User: What is the target, and where does the binder sit on it?

Expert: It is a YCII-related domain-containing protein from Actinomycetes. The site is mainly helical, running from Asp63 to Asn77, with a neighbouring loop and strand.

Hmm, wait: residue numbers need the sequences to refer to.

User: Here is the target: MRMAYFAVQYVYSSDAELVARVRPEHRVYLRSLVEAGSLKASGPYVGADRDSALLIFSADNVDQVRALVADDPMSVNDVLDSLTITEWNPLLGVFAS

And the starting antibody Fv: VH: QVQLVQSGAEVKKPGSSVKVSCKASGGTLRNSAISWVRQAPGQGLEWMGRIILKSGTTNYAQKFQGRVTITADKSTSTAYMELSSLRSEDTAVYYCARSLDLFDGGPPIQIFRVWGQGTAVTVSS VL: DIQMTQSPSSLSASVGDRVTITCRASQSISSLLSWYQQKPGKAPKLLIYAASILRSGVPSRFSGSGSGTDFTLTITSLQPEDFATYYCQQHYSDPVTFGQGTKVEIK

In silico complex, binder last:
Amino acid sequence: MRMAYFAVQYVYSSDAELVARVRPEHRVYLRSLVEAGSLKASGPYVGADRDSALLIFSADNVDQVRALVADDPMSVNDVLDSLTITEWNPLLGVFAS
Amino acid sequence: QVQLVQSGAEVKKPGSSVKVSCKASGGTLRNSAISWVRQAPGQGLEWMGRIILKSGTTNYAQKFQGRVTITADKSTSTAYMELSSLRSEDTAVYYCARSLDLFDGGPPIQIFRVWGQGTAVTVSS
Amino acid sequence: DIQMTQSPSSLSASVGDRVTITCRASQSISSLLSWYQQKPGKAPKLLIYAASILRSGVPSRFSGSGSGTDFTLTITSLQPEDFATYYCQQHYSDPVTFGQGTKVEIK
Repeated sequence: MRMAYFAVQYVYSSDAELVARVRPEHRVYLRSLVEAGSLKASGPYVGADRDSALLIFSADNVDQVRALVADDPMSVNDVLDSLTITEWNPLLGVFAS
Repeated sequence: QVQLVQSGAEVKKPGSSVKVSCKASGGTLRNSAISWVRQAPGQGLEWMGRIILKSGTTNYAQKFQGRVTITADKSTSTAYMELSSLRSEDTAVYYCARSLDLFDGGPPIQIFRVWGQGTAVTVSS
Repeated sequence: DIQMTQSPSSLSASVGDRVTITCRASQSISSLLSWYQQKPGKAPKLLIYAASILRSGVPSRFSGSGSGTDFTLTITSLQPEDFATYYCQQHYSDPVTFGQGTKVEIK
């Protein structure tokens, strides 16, 4: 496998107006990553305690994922309280080979 | 979009100190590290150190350890670099540059997307 | 410290030429390499990060490649505005280090 998968979890700021203000630009950015093949899925968690989302990246290594996340308008505009990046091995389902 | 504006040019004597400011506008610095990079006339770029705004942590290149102090004032969104015991070889343009802290448990990603305009410092007798 | 060595130190080229600049790290830096363009009297400008990711707004004639120790910046059709000095930079470990620069001049 040339590429690996990475699960990225965003935790958004409690400032809902800030999140809403940046979300359009963020979605334009994510669509460009989908078109490039580096983002495979993205969406908010439903019913979570904090406003948060899962993003599934395909990249050569974790450093490339960190660089792509750093370019996200949510990162650039200080909209994220935290995030995690975890390499993910999809054994079953639509991402499995 | 964050912009960085630096203080003006300075002429200094050997043995003195200089303090250069770097003020941010158009956004927050909370998720930032501010690095200082200098460039002597006709020479390349040399990283001096950084400050991580959230934690206040500083990291200095060994060459400048003991002579450089990098600080920040969060209330004014301004970072400072002070270089002491100046010598003629410290004549350079001093830049501040912003990189992002992801808050992912790792170090700031030292990709310098935003730079100040530079501050010329001349050290001459 | 990780030394970054660029080749060549300078070159002369004509508008429309293909230009290749190389950068070699003294140890593996994974993909943690950026390329900057600098014009006289101006601050450096980020072109490429993570070895190969083109910054938004940078023309597609610029590309980067490589990983580990050997990296390349390519300009496929040199334009008048591309005459500048180019620097590579690693951020794999502190201290952050830059290559010595490659000056691209008009012939």

Expert: Numbering is sequential along each chain. H: and L: mark the antibody's heavy and light chains, and unprefixed residues are the target's. CDR-H3 lies over Arg66 and Ala70, CDR-H1 meets Asp78, and the light chain reaches Asp63 and Asp71. Every structure and outcome here comes from computational prediction rather than experiment. Each mutant is compared with the working design, the best so far.

User: What does L:Y49D do? Framework residue L:Tyr49 packs against Ala67 and Asp71 and hydrogen-bonds to Asp71.

Expert: It is predicted to be neutral, so the tyrosine stays. The aspartate puts a negative charge near Asp71, but H:Ile109 gains contact with Ala67 and Ala70, and H:Arg113 hydrogen-bonds to the Ala70 backbone, which may compensate.

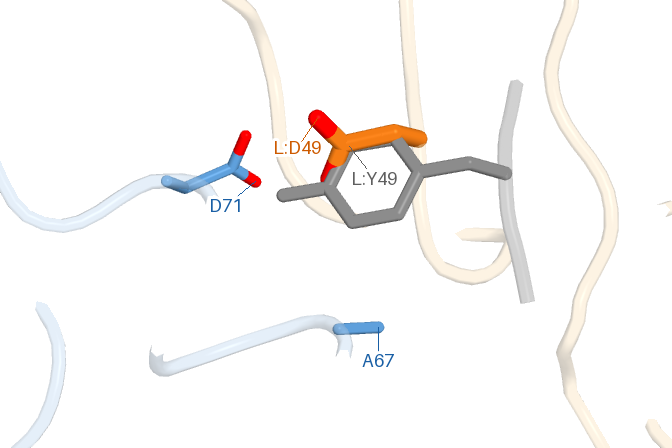
L:Y49D beside Ala67 and Asp71, with the old side chain gray, the new one orange and target residues blue. Throughout, dashed lines are the polar contacts of just the one model drawn; the text goes by what most predictions agree on, which may be fewer bonds.

User: And H:I109V, in CDR-H3? The isoleucine rests against Arg66.

Expert: This mutant is predicted to bind more tightly and becomes the working design. Valine keeps Arg66 and also reaches Ala70. Being a carbon smaller, it may let the loop settle closer to the helix.

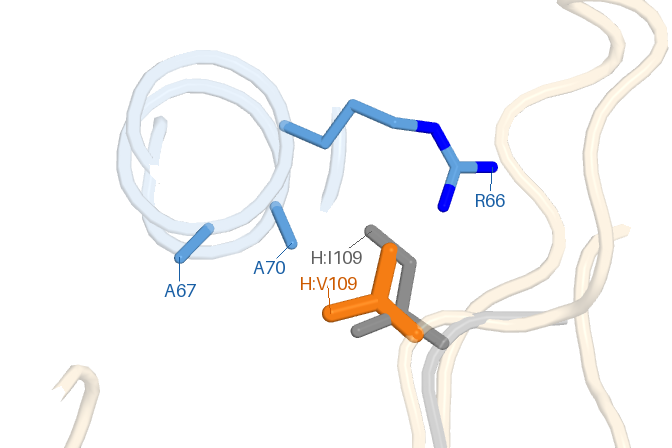
H:I109V with Arg66, Ala67 and Ala70.

User: In CDR-L1, L:Ser30 hydrogen-bonds to Asn61. What about L:S30Y?

Expert: It is predicted to diminish binding. Tyrosine lies against Asn61 without the hydrogen bond, and L:Tyr49 loses Ala67, suggesting that the bulky ring nudges the light chain out of place.

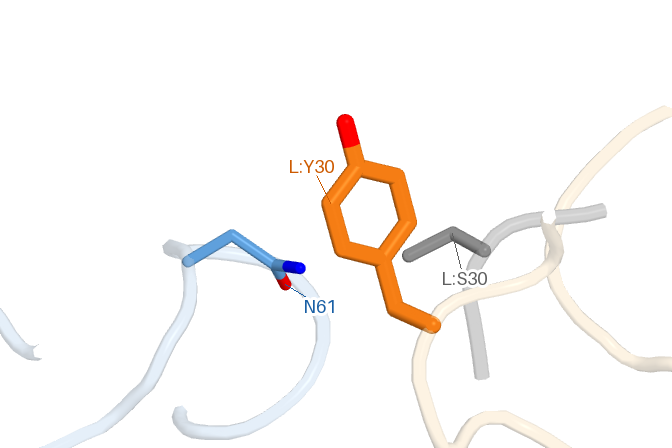
L:S30Y next to Asn61.

User: How does H:L100T+L:Y49R fare? H:Leu100, in CDR-H3, covers Ala70, Ser75 and Val76, while L:Tyr49 meets Ala67 and Asp71.

Expert: The pair is predicted to bind more weakly. Arginine forms a salt bridge with Asp71 and CDR-L1 picks up Gln64, but threonine only grazes Ser75 and L:Ile53 leaves Leu68. Lost nonpolar packing may outweigh the polar gains, though neither replacement can be blamed alone.

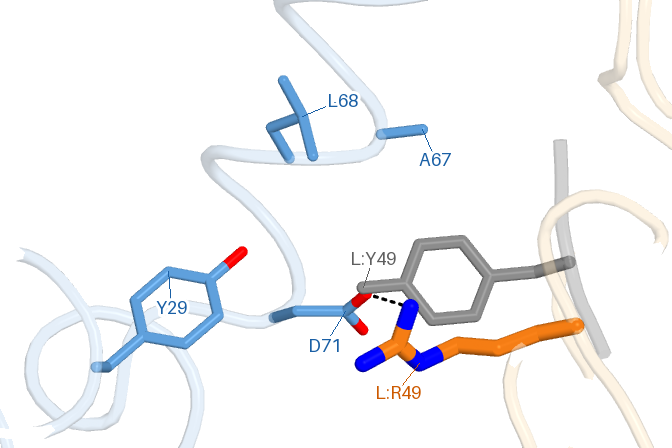
L:Y49R with Tyr29, Ala67, Leu68 and Asp71.

User: H:Asn31, in CDR-H1, hydrogen-bonds to the Ser75 backbone and touches Asp78. What happens with H:N31Y?

Expert: The replacement is predicted to be strongly deleterious. The complex can no longer be modelled with confidence, so the new contacts are unknown. Plausibly, a large ring cannot fit where the small amide approaches the target's backbone.

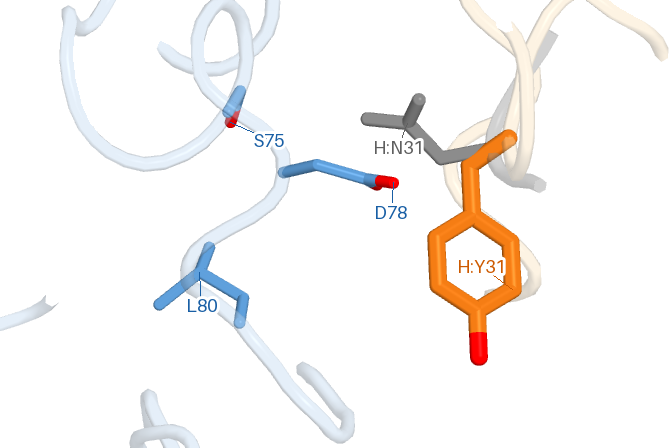
H:N31Y near Ser75, Asp78 and Leu80.

User: What about H:R113F? This CDR-H3 arginine packs against Ala70 and Asp71 and makes a salt bridge with Asp71.

Expert: It is predicted to boost binding greatly and joins the working design. Phenylalanine keeps the packing on both residues without the salt bridge. A rigid ring probably covers this patch better than a flexible, charged chain that is costly to pull out of water.

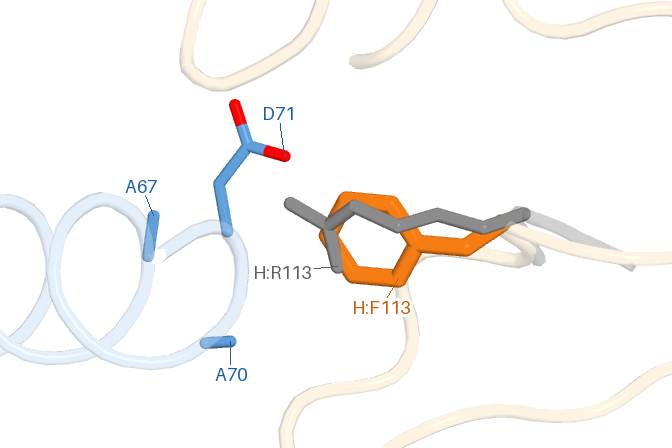
H:R113F with Ala67, Ala70 and Asp71.

User: What comes of H:R98L+H:P107V? Both are in CDR-H3, where H:Arg98 hydrogen-bonds to the Val76 backbone and the backbone of H:Pro107 bonds to Arg66.

Expert: Together they are predicted to diminish binding. Valine preserves the backbone bond, whereas leucine has no stable contact with the target. Losing the arginine's bond could be responsible, as could losing proline's restraint on the loop.

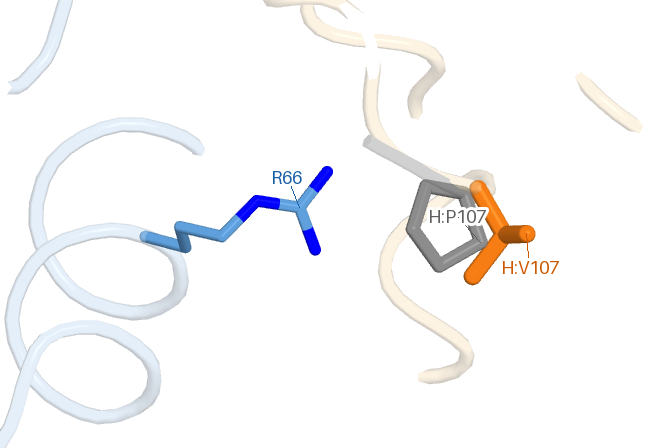
H:P107V beside Arg66.

User: H:Asp104, in CDR-H3, forms a salt bridge with Arg66 and touches Leu83. How does H:D104E compare?

Expert: The mutant is predicted to bind more weakly. Glutamate loses both contacts and just brushes Ile85. CDR-H1 also rearranges, with H:Arg30 pairing with Asp81 and H:Asn31 trading its Ser75 bond for bonds to Asp78 and Leu80. The charge is unchanged, so the extra length probably misplaces the carboxylate.

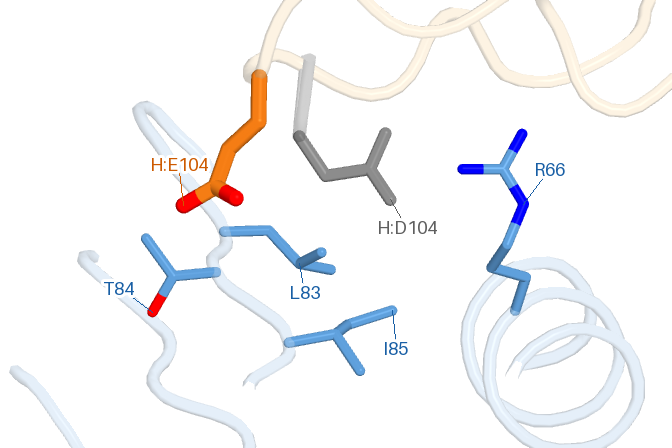
H:D104E with Arg66, Leu83, Thr84 and Ile85.

User: And H:T28N? That CDR-H1 threonine hydrogen-bonds to Asp78.

Expert: Predicted binding is essentially unchanged, and threonine stays. Asparagine hardly reaches Asp78, so the original bond seems to contribute little, perhaps because H:Arg30 also engages that aspartate.

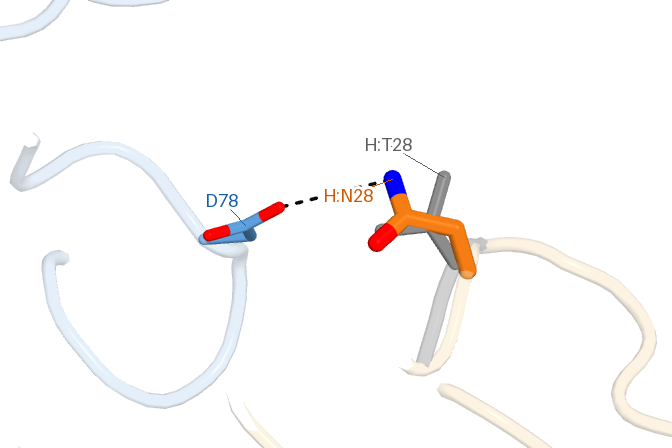
H:T28N near Asp78.

User: What does H:F113N do, given that the ring lies on Ala70 and Asp71?

Expert: It is predicted to be deleterious. Asparagine makes no lasting contact with the target. Arginine and phenylalanine both span the gap to the helix, and this short polar side chain apparently cannot.

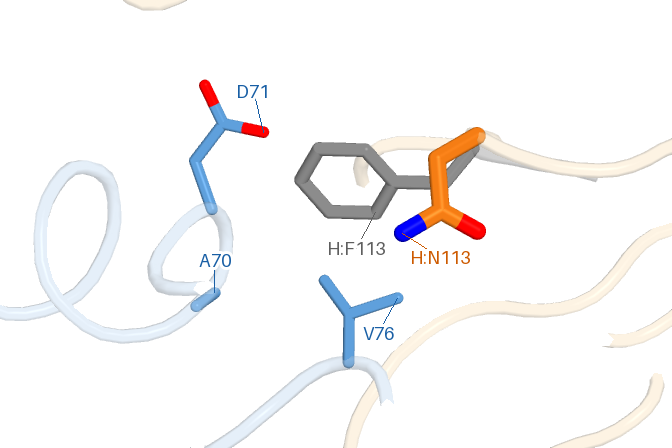
H:F113N with Ala70, Asp71 and Val76.

User: Consider H:D104T+L:Y49F. The aspartate meets Arg66 and Leu83, and the tyrosine touches Ala67 and bonds to Asp71.

Expert: This mutant is predicted to bind far more weakly, and no reliable binding arrangement emerges. It removes both the charge facing Arg66 and the hydroxyl facing Asp71. Either loss could matter, and their shares cannot be separated.

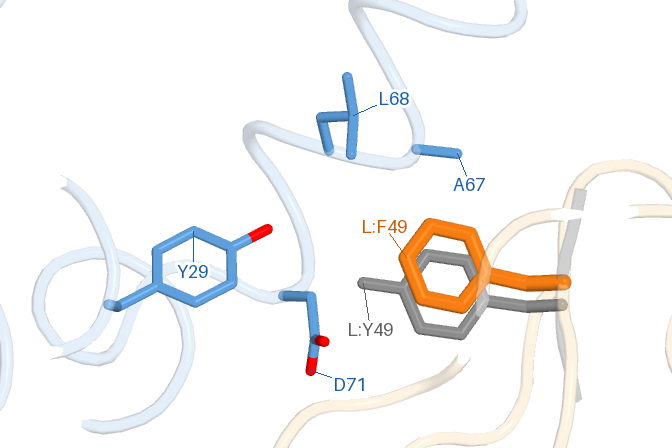
L:Y49F with Tyr29, Ala67, Leu68 and Asp71.

User: In CDR-L1, L:Leu32 sits against Asp63. What about L:L32W?

Expert: Binding is predicted to diminish. Tryptophan keeps the packing and even adds a hydrogen bond to Asp63, so the contacts do not explain the result. Its bulk may be awkward here.

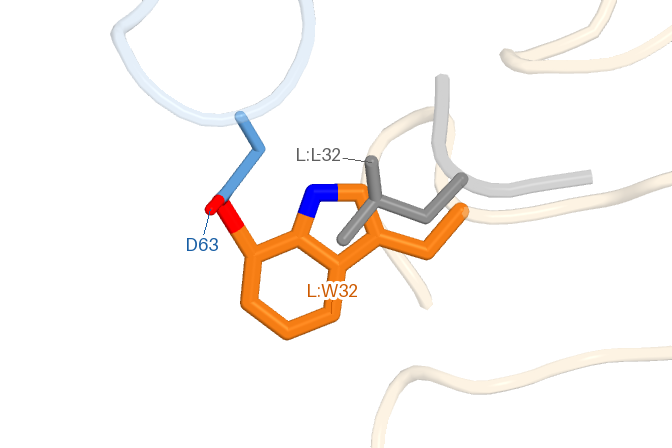
L:L32W beside Asp63.

User: And L:L32K+L:H91D? L:Leu32 touches Asp63, while L:His91, in CDR-L3, has no consistent target contact.

Expert: The pair is predicted to be beneficial, and both enter the working design. Lysine packs against Asp63 and adds a salt bridge, although H:Leu100 loses Ser75. The complementary charge is a likely explanation, but the new aspartate, while still off the target, could contribute indirectly.

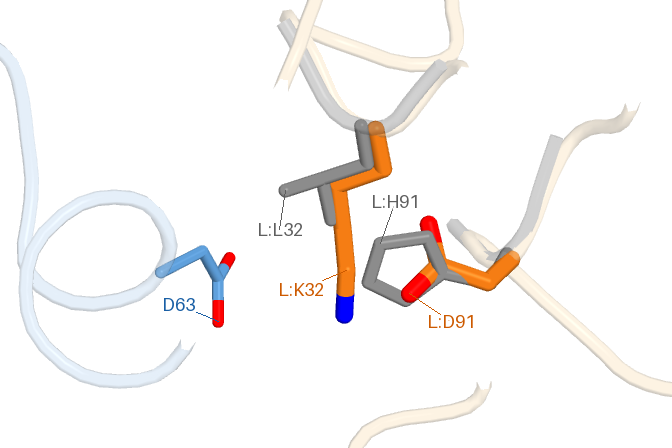
L:L32K+L:H91D with Asp63.

User: What happens with H:L53F? This CDR-H2 leucine makes no regular contact with the target.

Expert: It is predicted to be neutral and is not kept. Phenylalanine also stays clear of the target, so its larger surface presumably has nothing to cover.

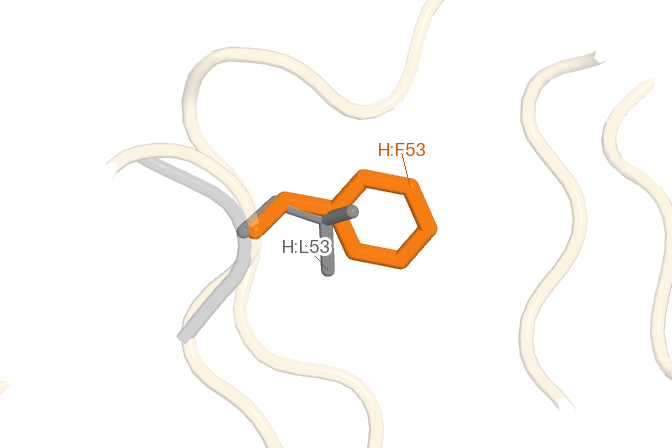
H:L53F, with no target residue close enough to draw.

User: L:Ile53, in CDR-L2, packs against Leu68. How does L:I53V fare?

Expert: The mutant is predicted to bind about as tightly, so isoleucine remains. Valine retains Leu68, which L:Tyr49 now touches too. Either branched nonpolar side chain seems adequate.

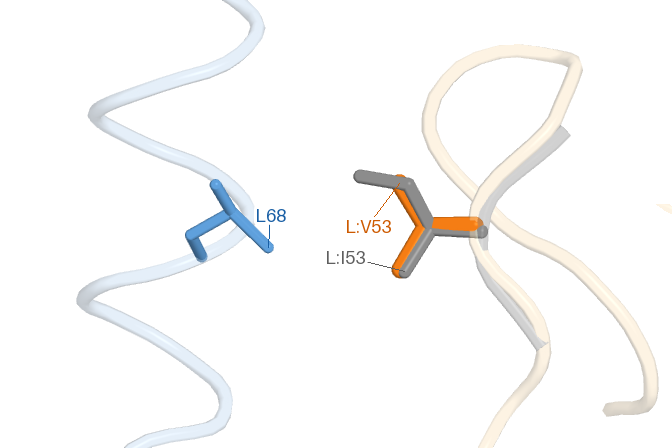
L:I53V next to Leu68.

User: What about L:Y49H? The tyrosine still packs on Ala67 and Asp71 and hydrogen-bonds to the latter.

Expert: It is predicted to diminish binding sharply. Histidine keeps the packing but loses the bond, while H:Leu102 leaves Val69 and H:Leu100 regains Ser75. Aspartate also lacked that bond and was tolerated, but in a design that still had H:Arg113 pairing with Asp71. The tyrosine may matter more now that this partner is gone.

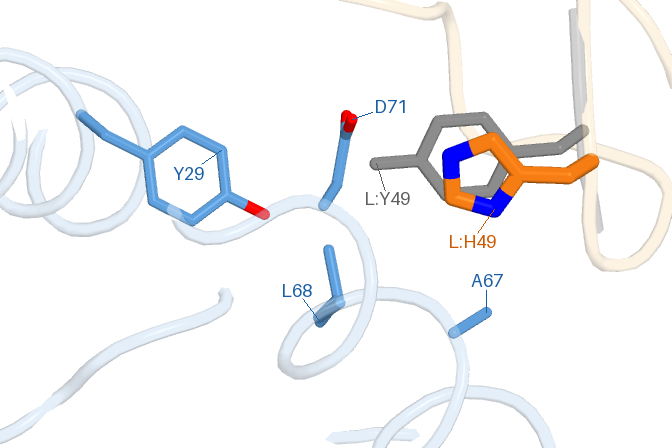
L:Y49H with Tyr29, Ala67, Leu68 and Asp71.

User: How about H:D104S+H:F113R? The aspartate engages Arg66 and Leu83, and the phenylalanine covers Ala70 and Asp71.

Expert: The combination is predicted to be severely deleterious, leaving no trustworthy model of the complex. It undoes a replacement that was favorable by itself and removes the charge opposite Arg66, so both probably contribute.

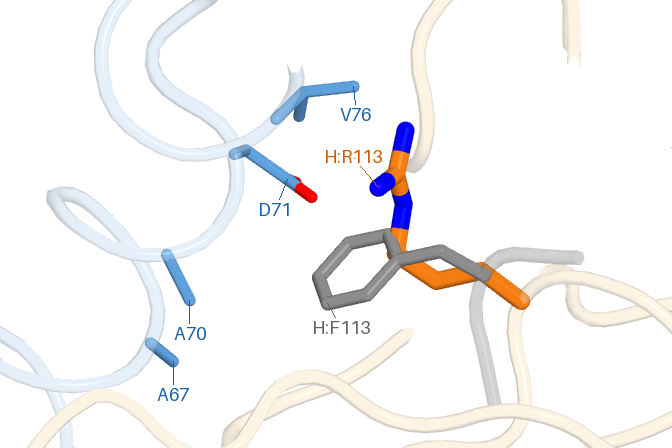
H:F113R with Ala67, Ala70, Asp71 and Val76.

User: And H:D104R+H:V109I? H:Asp104 pairs with Arg66 and touches Leu83, while H:Val109 packs on Arg66 and Ala70.

Expert: This mutant is predicted to bind much more weakly. Arginine finds no stable contact, isoleucine loses Ala70, and H:Leu102 comes off Arg66 and Val69. H:Asn31 also shifts from Ser75 toward Asp78 and Leu80. Repulsion from Arg66 may dislodge the loop, with the return to isoleucine adding to the cost.

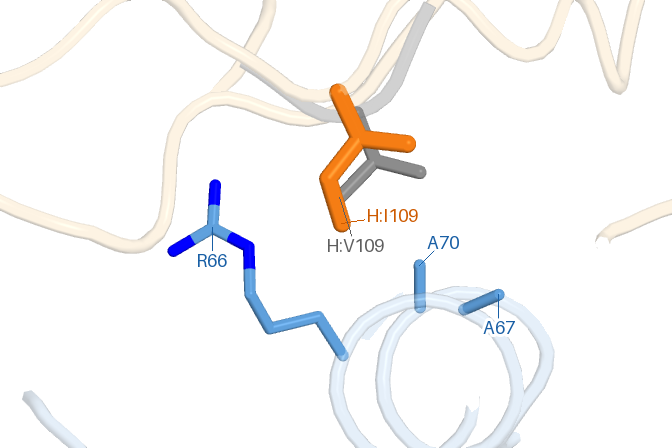
H:V109I with Arg66, Ala67 and Ala70.

User: Which design comes out best overall?

Expert: The one carrying H:I109V+H:R113F+L:L32K+L:H91D. It is predicted to bind far more tightly than the start, with a confidently modelled interface.

Its sequence is: VH: QVQLVQSGAEVKKPGSSVKVSCKASGGTLRNSAISWVRQAPGQGLEWMGRIILKSGTTNYAQKFQGRVTITADKSTSTAYMELSSLRSEDTAVYYCARSLDLFDGGPPVQIFFVWGQGTAVTVSS VL: DIQMTQSPSSLSASVGDRVTITCRASQSISSKLSWYQQKPGKAPKLLIYAASILRSGVPSRFSGSGSGTDFTLTITSLQPEDFATYYCQQDYSDPVTFGQGTKVEIK

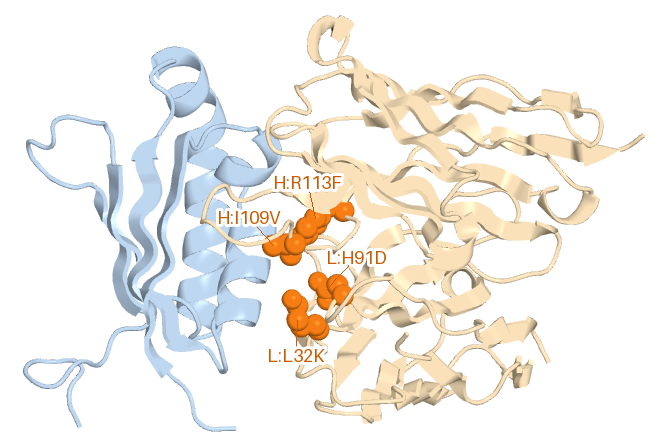
The whole final complex, with the target pale blue, the binder pale orange and side chains that differ from the start as orange spheres.

User: So what does this target want from a binder?

Expert: The predictions favor nonpolar cover over the helix around Ala70, from H:Leu100, H:Leu102, a compact valine at H:109 and an aromatic ring at H:113. Around that patch, they favor well-placed polar partners: a short acidic side chain at H:104 for Arg66, tyrosine at L:49 for Asp71, and a small amide at H:31 for the Ser75 backbone. Lysine at L:32 appears to suit Asp63, though it is seen only alongside L:Asp91. In the final model, H:Arg30 and L:Arg55 also form salt bridges with Asp78 and Asp71, respectively.

H:28, H:53 and L:53 tolerate the replacements tried. The predictions argue against bulky rings at H:31, L:30 and L:32, a short polar residue at H:113, histidine at L:49, and lengthening H:Asp104 or giving up its charge. An extra hydrogen bond or salt bridge does not by itself ensure tighter predicted binding, and the fit of the side chain seems to count as much.